The target is the Obg domain of the GTPase Obg from Jannaschia sp.

Target sequence: MKFLDLAKVYIRSGAGGGGSVSFRREKYIEYGGPDGGDGGGGGNVYIEVVEGLNTLIDFRYQQHFFAKNGQPGMGKQRTGKDGADIVLRVPAGTEVLEEDQETLIADLEEVGQRICIAKGGNGGFGNLHFKSATNQAPRRANPGQEGVERTIWLRLKLI

Starting nanobody, numbered sequentially along its chain: QGQLVESGGGLVQPGGSLRLSCADAGDNFSKYQMAWYRQAPGKERELVARIKSNFNTGFADFVKGRFTISRDNAKSTLYLQMNSLKPEDTAMYYCARGDSSFSGFDYWGQGTRVTVSA

Predicted structure:
Amino acid sequence: MKFLDLAKVYIRSGAGGGGSVSFRREKYIEYGGPDGGDGGGGGNVYIEVVEGLNTLIDFRYQQHFFAKNGQPGMGKQRTGKDGADIVLRVPAGTEVLEEDQETLIADLEEVGQRICIAKGGNGGFGNLHFKSATNQAPRRANPGQEGVERTIWLRLKLI
Amino acid sequence: QGQLVESGGGLVQPGGSLRLSCADAGDNFSKYQMAWYRQAPGKERELVARIKSNFNTGFADFVKGRFTISRDNAKSTLYLQMNSLKPEDTAMYYCARGDSSFSGFDYWGQGTRVTVSA
Repeated sequence: MKFLDLAKVYIRSGAGGGGSVSFRREKYIEYGGPDGGDGGGGGNVYIEVVEGLNTLIDFRYQQHFFAKNGQPGMGKQRTGKDGADIVLRVPAGTEVLEEDQETLIADLEEVGQRICIAKGGNGGFGNLHFKSATNQAPRRANPGQEGVERTIWLRLKLI
Repeated sequence: QGQLVESGGGLVQPGGSLRLSCADAGDNFSKYQMAWYRQAPGKERELVARIKSNFNTGFADFVKGRFTISRDNAKSTLYLQMNSLKPEDTAMYYCARGDSSFSGFDYWGQGTRVTVSA
């Protein structure tokens, strides 16, 4: 198969935010029950076919695509904000390949087609979720999961 | 006014699998975060797994990769695939729904019973 264009790109989904350790402030009680919220999820990296593109030239100017991390959880059970996604826009007829340039991840043919190429890390649980009969005031929260780093190739087919 | 209706519970041998479903009859399923909780006799209700509207997930430590949570927004249905079941997984399992701005859950189903025994 012959191709018109080839671009190497470096992608990273966002990490999740950490969970919070927090306690309700109650009148006459130093520590109320746990109320620490979860971290937000990390942003995803998508590839989307759009109308009006016929080359991969923009990937000569920008080769690094890093979605944003999620924010930490907060007190009062509030969830941290999710990290913003990032979208790589490509022409119809773009193949997505692993770093080896041989393994096909996706063959993107139709305008509006979108894939998630790197999923953001999950946000960590706040201490709200760790209350138990033996621990009514938990002082733990989970960290967010790391994002995914990938190196991929975009290959625009003839036709 | 939406109801959450769980199904798929039952009796299973250790090492077996079950798939729980939760149908949300309400509007706007896709905007909510969803969770599975469980409660064994004499114990407090505990979070099993959560899935956000953007499909981000979280699992309790005891799950250790044995369960998968998923959602089908077109069918307004939440799923829990439970594999490698153990006797300590015996509990009433509840579907829960919450506002995505908060980490707690404020609307609950009636539950479906899961029993894991030889």

Nothing here is measured; all structures and effects on binding are computed predictions.

Problem: In the binder's CDR3 loop, Ser101 makes a backbone-to-backbone hydrogen bond with target Thr79, while Phe105 has no lasting contact. If only improvements are kept, does Ser101Leu/Phe105Tyr qualify?

Solution: It qualifies; predicted binding goes up, and this candidate becomes the parent sequence, the base for further edits. Leu101 keeps the bond and Tyr105 finds no steady partner, so the contacts leave the gain unexplained.

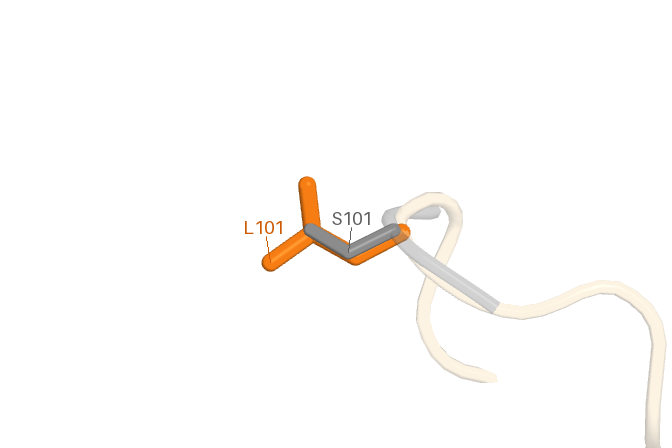
Ser101Leu, with the old side chain gray and the new one orange; target residues, blue in close-ups, are too distant to appear. Here and below, any dashes link polar atoms that lie close in one sampled model; the text goes by what most predictions agree on, which may be fewer bonds.

Problem: Binder Lys52, in CDR2, forms a salt bridge with target Asp82. Does Lys52Tyr weaken or strengthen the grip?

Solution: It greatly weakens the predicted grip, and no reliable pose emerges. Lost charge or the bulky ring could be responsible.

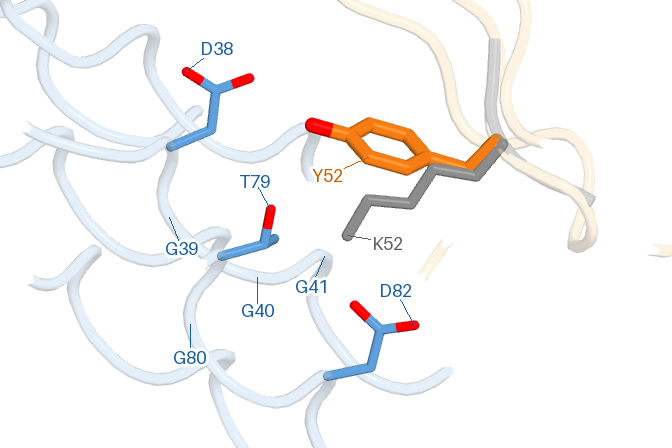
Lys52Tyr, overlaid on the parent's pose near target Asp38 and Asp82.

Problem: Binder Ser103 nestles against target Gly37 and Asp38 and hydrogen-bonds with Asp38, Gln77 and Thr79; neighbouring Gly104 grazes target Gln77 and Leu128. Does Ser103Gly/Gly104Gln help or hurt?

Solution: It hurts predicted binding badly, leaving the binder's placement uncertain. Removing the hydroxyl may break hydrogen bonds, and glutamine may crowd the loop.

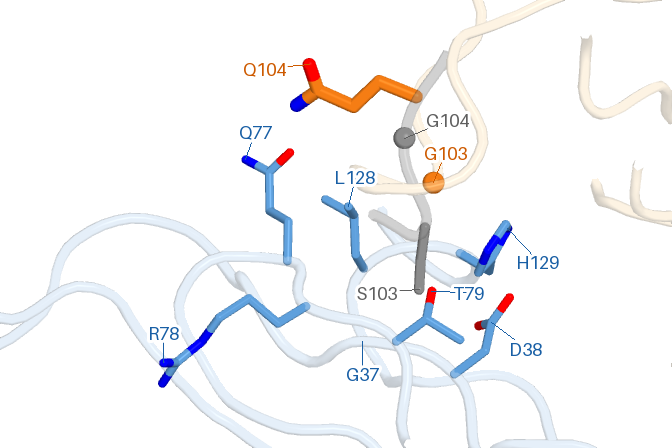
Ser103Gly/Gly104Gln beside target Gly37, Asp38, Gln77 and Thr79.

Problem: Binder Lys52 pairs with target Asp82, while Phe102 in CDR3 rests on target Arg78 and bonds through its backbone to Thr79. Would you expect Lys52Ser/Phe102Asp to help engagement?

Solution: No, modelled engagement seems unaffected, and the parent sequence stays. Ser52 has no stable contact, and Asp102 hydrogen-bonds to target Gln77. Unless that bond compensates, the salt bridge looks dispensable, suggesting that tyrosine's trouble at 52 is bulk.

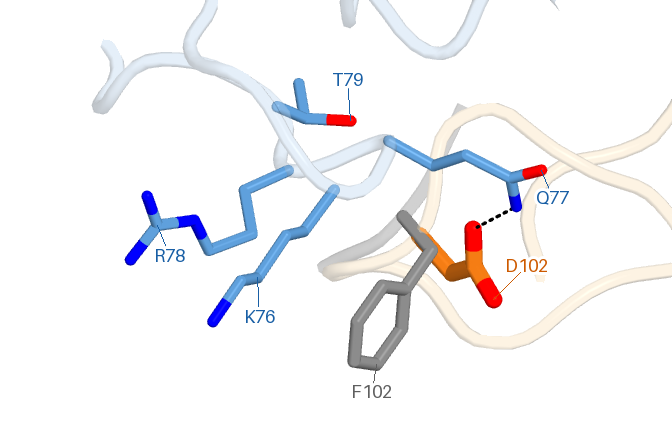
Phe102Asp beside target Gln77 and Arg78.

Problem: Binder Asn56, in CDR2, hydrogen-bonds to the backbone of target Gly121. Does Asn56Val qualify as an improvement?

Solution: It doesn't; predicted binding drops sharply, with no dependable pose. Valine's branched side chain cannot hydrogen-bond and probably suits this glycine-rich stretch of backbone poorly.

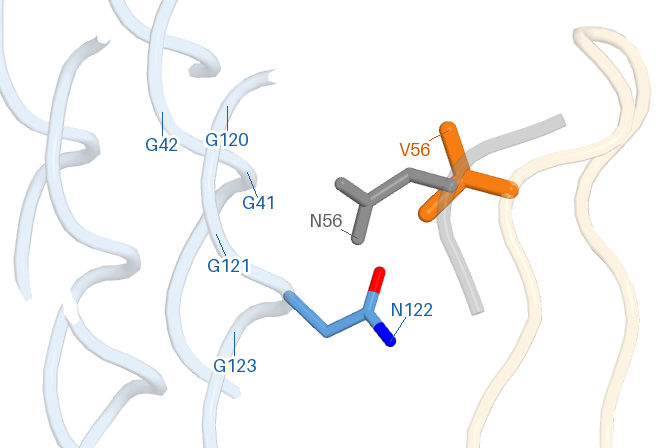
Asn56Val near target Gly41, Gly121 and Gly123.

Problem: Binder Phe102 lies against target Arg78. Does Phe102Thr weaken or strengthen the grip?

Solution: It weakens the computed grip. Thr102 keeps the backbone bond to target Thr79 but leans on Gln77 instead. A small side chain probably cannot replace the ring's broad contact with arginine.

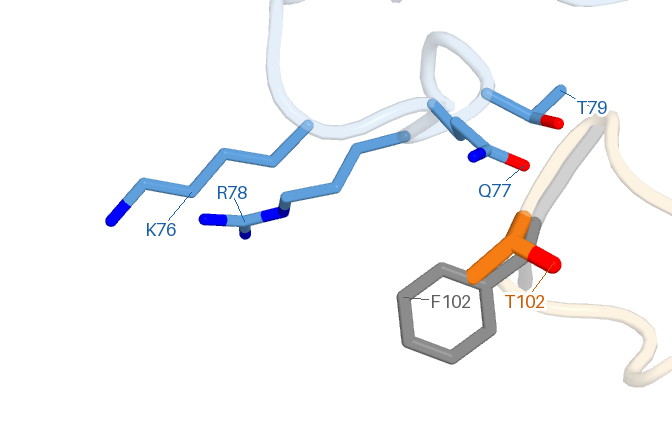
Phe102Thr beside target Gln77, Arg78 and Thr79.

Problem: In CDR3, Ser100 just brushes target Thr79, and Phe102 covers target Arg78. Does Ser100Arg/Phe102Arg help or hurt?

Solution: It hurts severely in the prediction, and no convincing complex forms. Two added positive charges near target Lys76 and Arg78 may be repelled, though neither edit is tested alone.

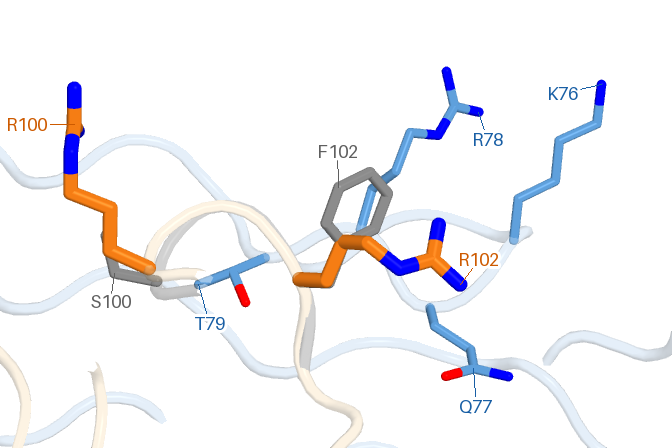
Ser100Arg/Phe102Arg near target Lys76, Arg78 and Thr79.

Problem: Binder Leu101 and Phe102 both bond through their backbones to target Thr79, and the ring meets Arg78. Would you expect Leu101Asp/Phe102Ser to help engagement?

Solution: No, it is predicted to hinder engagement. Asp101 retains its backbone bond, but Ser102 only skims target Gln77 and Thr79. The contacts lost at 102 are a plausible cause.

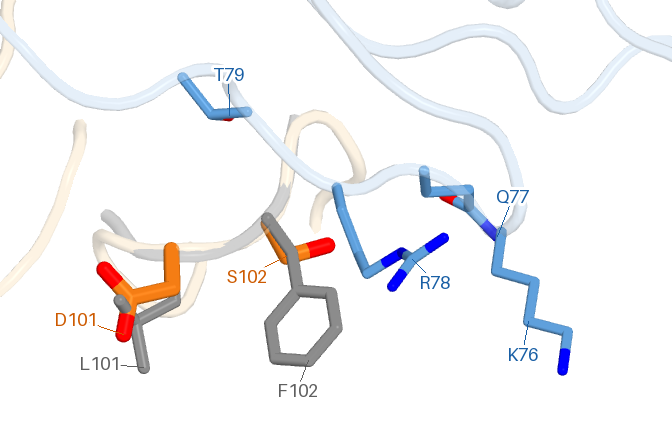
Leu101Asp/Phe102Ser beside target Gln77, Arg78 and Thr79.

Problem: Gly58 in CDR2 lightly touches target Asn122 and Phe125, while binder Ser103 bonds with target Asp38, Gln77 and Thr79. Does Gly58Trp/Ser103Asn qualify as an improvement?

Solution: It doesn't; predicted binding falls steeply, and the candidate cannot be placed reliably. Both edits add bulk close to the target, so either could cause crowding.

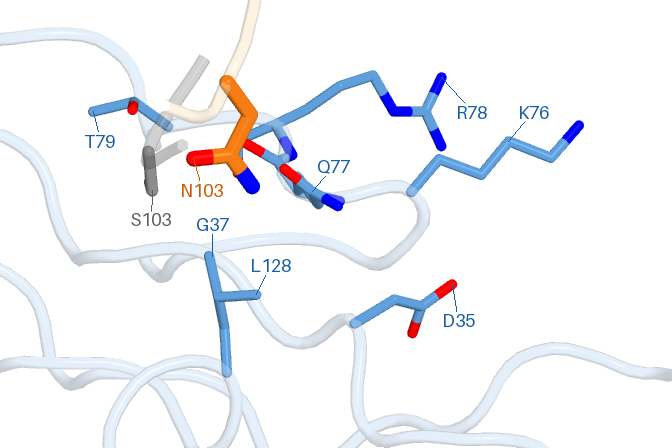
Ser103Asn, overlaid on the parent's pose near target Gly37, Gln77 and Thr79.

Problem: Thr57 in CDR2 hydrogen-bonds to target Asn122 through both backbone and side chain. Does Thr57Leu weaken or strengthen the grip?

Solution: It strengthens the predicted grip and joins the parent sequence. Leu57 keeps only the backbone bond, so the hydroxyl appears unnecessary. The contacts do not show why leucine does better.

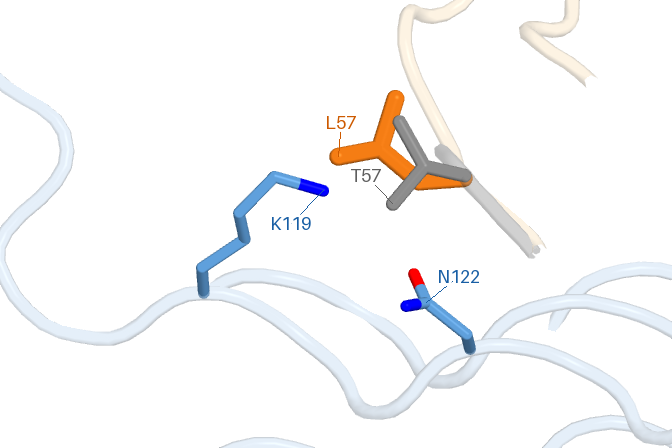
Thr57Leu beside target Lys119 and Asn122.

Problem: Arg50 in CDR2 forms a salt bridge with target Asp38 and bonds to the backbone of Gly123. Does Arg50Tyr help or hurt?

Solution: It hurts modelled binding greatly, leaving no trustworthy pose. A rigid ring probably cannot reproduce the flexible arginine's polar contact with target Asp38.

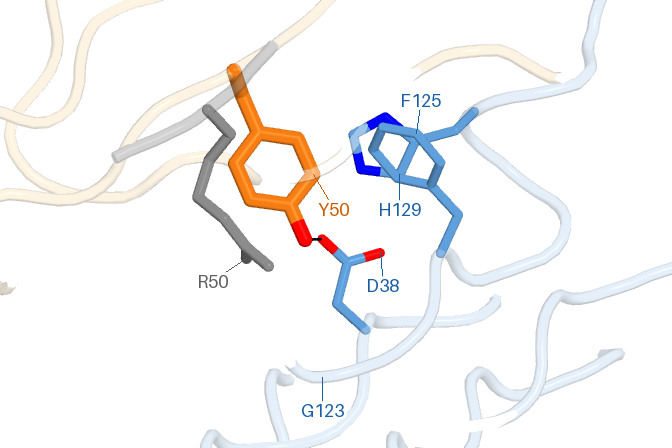
Arg50Tyr near target Asp38, Gly123 and Phe125.

Problem: Binder Asn56 now bonds to the backbones of target Gly121 and Gly123, and Phe59 in CDR2 grazes target Phe125. Would you expect Asn56Gln/Phe59Val to help engagement?

Solution: No, predicted engagement is about the same, so the parent sequence stands. Gln56 settles against target Gly41 and bonds to the Gly42 backbone, while Val59 still grazes target Phe125. Binder Arg50 and Phe55 lose their bonds to target Gly123 and Lys119, respectively, so gains and losses may cancel.

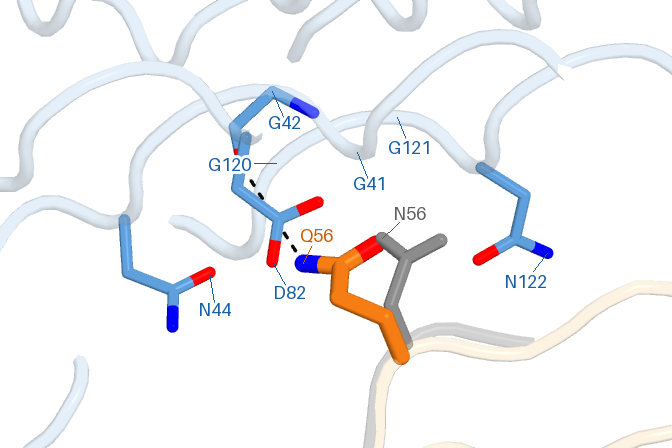
Asn56Gln near target Gly41, Gly42 and Gly121.

Problem: Binder Arg50 holds target Asp38 and Gly123, whereas Tyr105 in CDR3 has no regular partner. Does Arg50Asn/Tyr105Thr qualify as an improvement?

Solution: It doesn't; computed binding goes far down, and the pose is unresolved. Asparagine may be too short to reach target Asp38, although the edit at 105 could contribute.

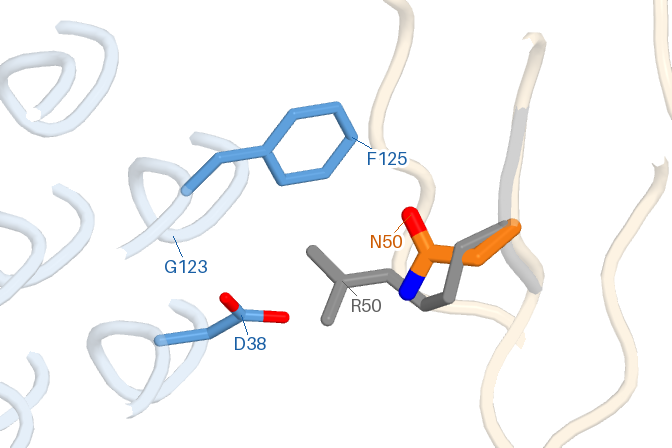
Arg50Asn, overlaid on the parent's pose near target Asp38, Gly123 and Phe125.

Problem: Binder Arg50 contacts target Asp38 and Gly123, and binder Leu101 pairs backbones with target Thr79. Does Arg50Gln/Leu101Gln weaken or strengthen the grip?

Solution: It strengthens the modelled grip, and both edits enter the parent sequence. Gln50 hydrogen-bonds to target Asp38 and lies against Phe125, while Gln101 keeps the backbone bond. Binder Lys52 switches its salt bridge from target Asp82 to Asp38, binder Asn56 trades target Gly121 for Gly41, and binder Phe55 loses its bond to target Lys119. Lysine may thus replace arginine's charge, but neither edit can be credited alone.

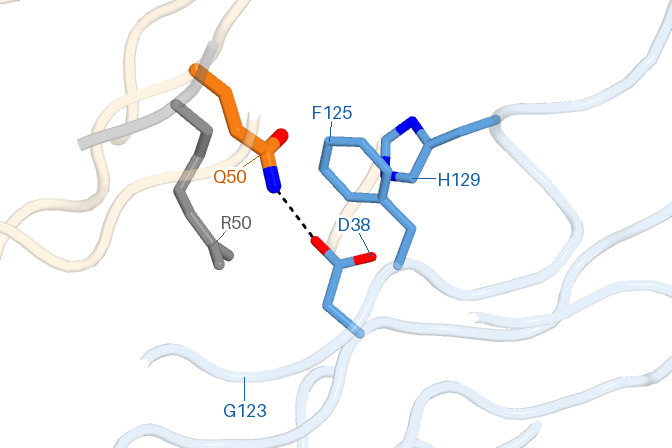
Arg50Gln beside target Asp38 and Phe125.

Problem: Binder Leu57 bonds through its backbone to target Asn122, and binder Phe102 now rests on target Gln77 and Arg78. Does Leu57Thr/Phe102Thr help or hurt?

Solution: It hurts predicted binding heavily. Thr57 regains its side-chain bond to target Asn122, while Thr102 keeps target Gln77 and Thr79 but loses Arg78. Threonine is the poorer choice at each position in the earlier single edits, so both probably contribute.

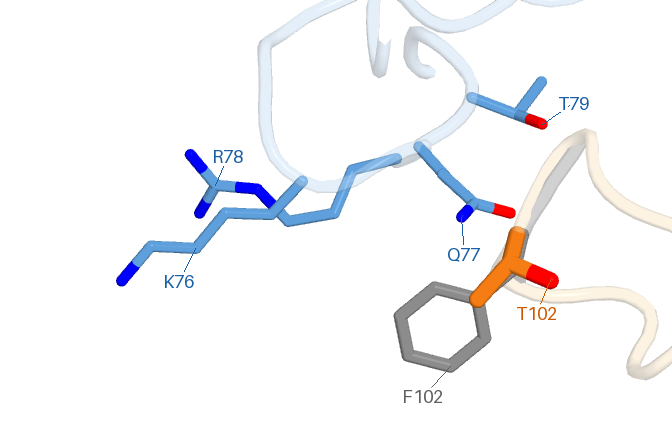
Phe102Thr near target Gln77, Arg78 and Thr79.

Problem: Binder Gln101 pairs backbones with target Thr79, and binder Ser103 fits among target Gly37, Asp38, Gln77 and Thr79. Would you expect Gln101His/Ser103Gln to help engagement?

Solution: No, it is predicted to hinder engagement greatly, with no clear pose. Position 101 accepts varied side chains, so crowding by glutamine at 103 is the likelier cause.

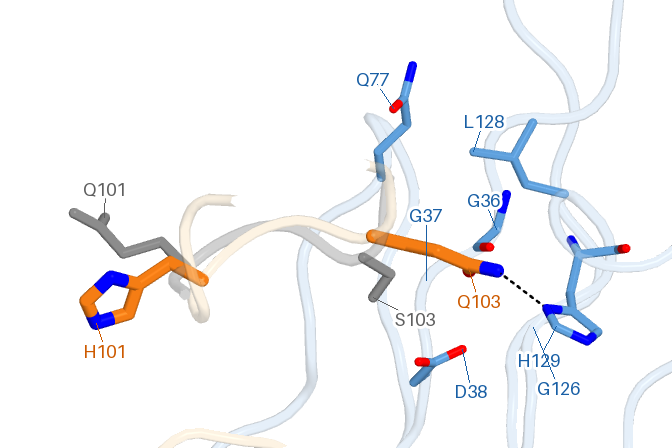
Gln101His/Ser103Gln near target Gly37, Asp38 and Gln77.

The best candidate carries Arg50Gln/Thr57Leu/Ser101Gln/Phe105Tyr. It has a confidently modelled interface and is predicted to bind far better than the start.

Final sequence: QGQLVESGGGLVQPGGSLRLSCADAGDNFSKYQMAWYRQAPGKERELVAQIKSNFNLGFADFVKGRFTISRDNAKSTLYLQMNSLKPEDTAMYYCARGDSQFSGYDYWGQGTRVTVSA

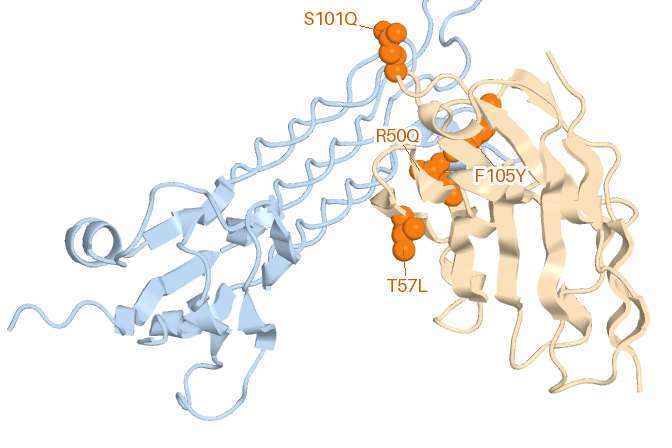
The final complex, with the target pale blue, the binder pale orange and side chains that differ from the start as orange spheres.

The predictions favor a binder that hydrogen-bonds to this target's loops, often to their backbone. In CDR3, they favor small, polar Ser103, since every candidate replacing it fares far worse, though always alongside another edit. They also favor Phe102 against target Gln77 and Arg78, with aspartate tolerated in one pairing. Position 101 binds through its backbone and is more permissive.

In CDR2, they favor a flexible polar residue at 50 that reaches target Asp38, with glutamine and binder Lys52 sharing that job in the best candidate. An amide suits 56, and leucine outperforms threonine at 57. Other contacts go untested: binder Asn54 with target Asp82, and framework Glu44, Leu47 and Asp61 with target Ala133, Phe125 and Arg140, respectively.

The predictions disfavor tyrosine at 50 or 52, valine at 56 and threonine at 102. Less certainly, they also argue against a short side chain at 50, bulk at 58 or 104, and added positive charge facing target Lys76 and Arg78.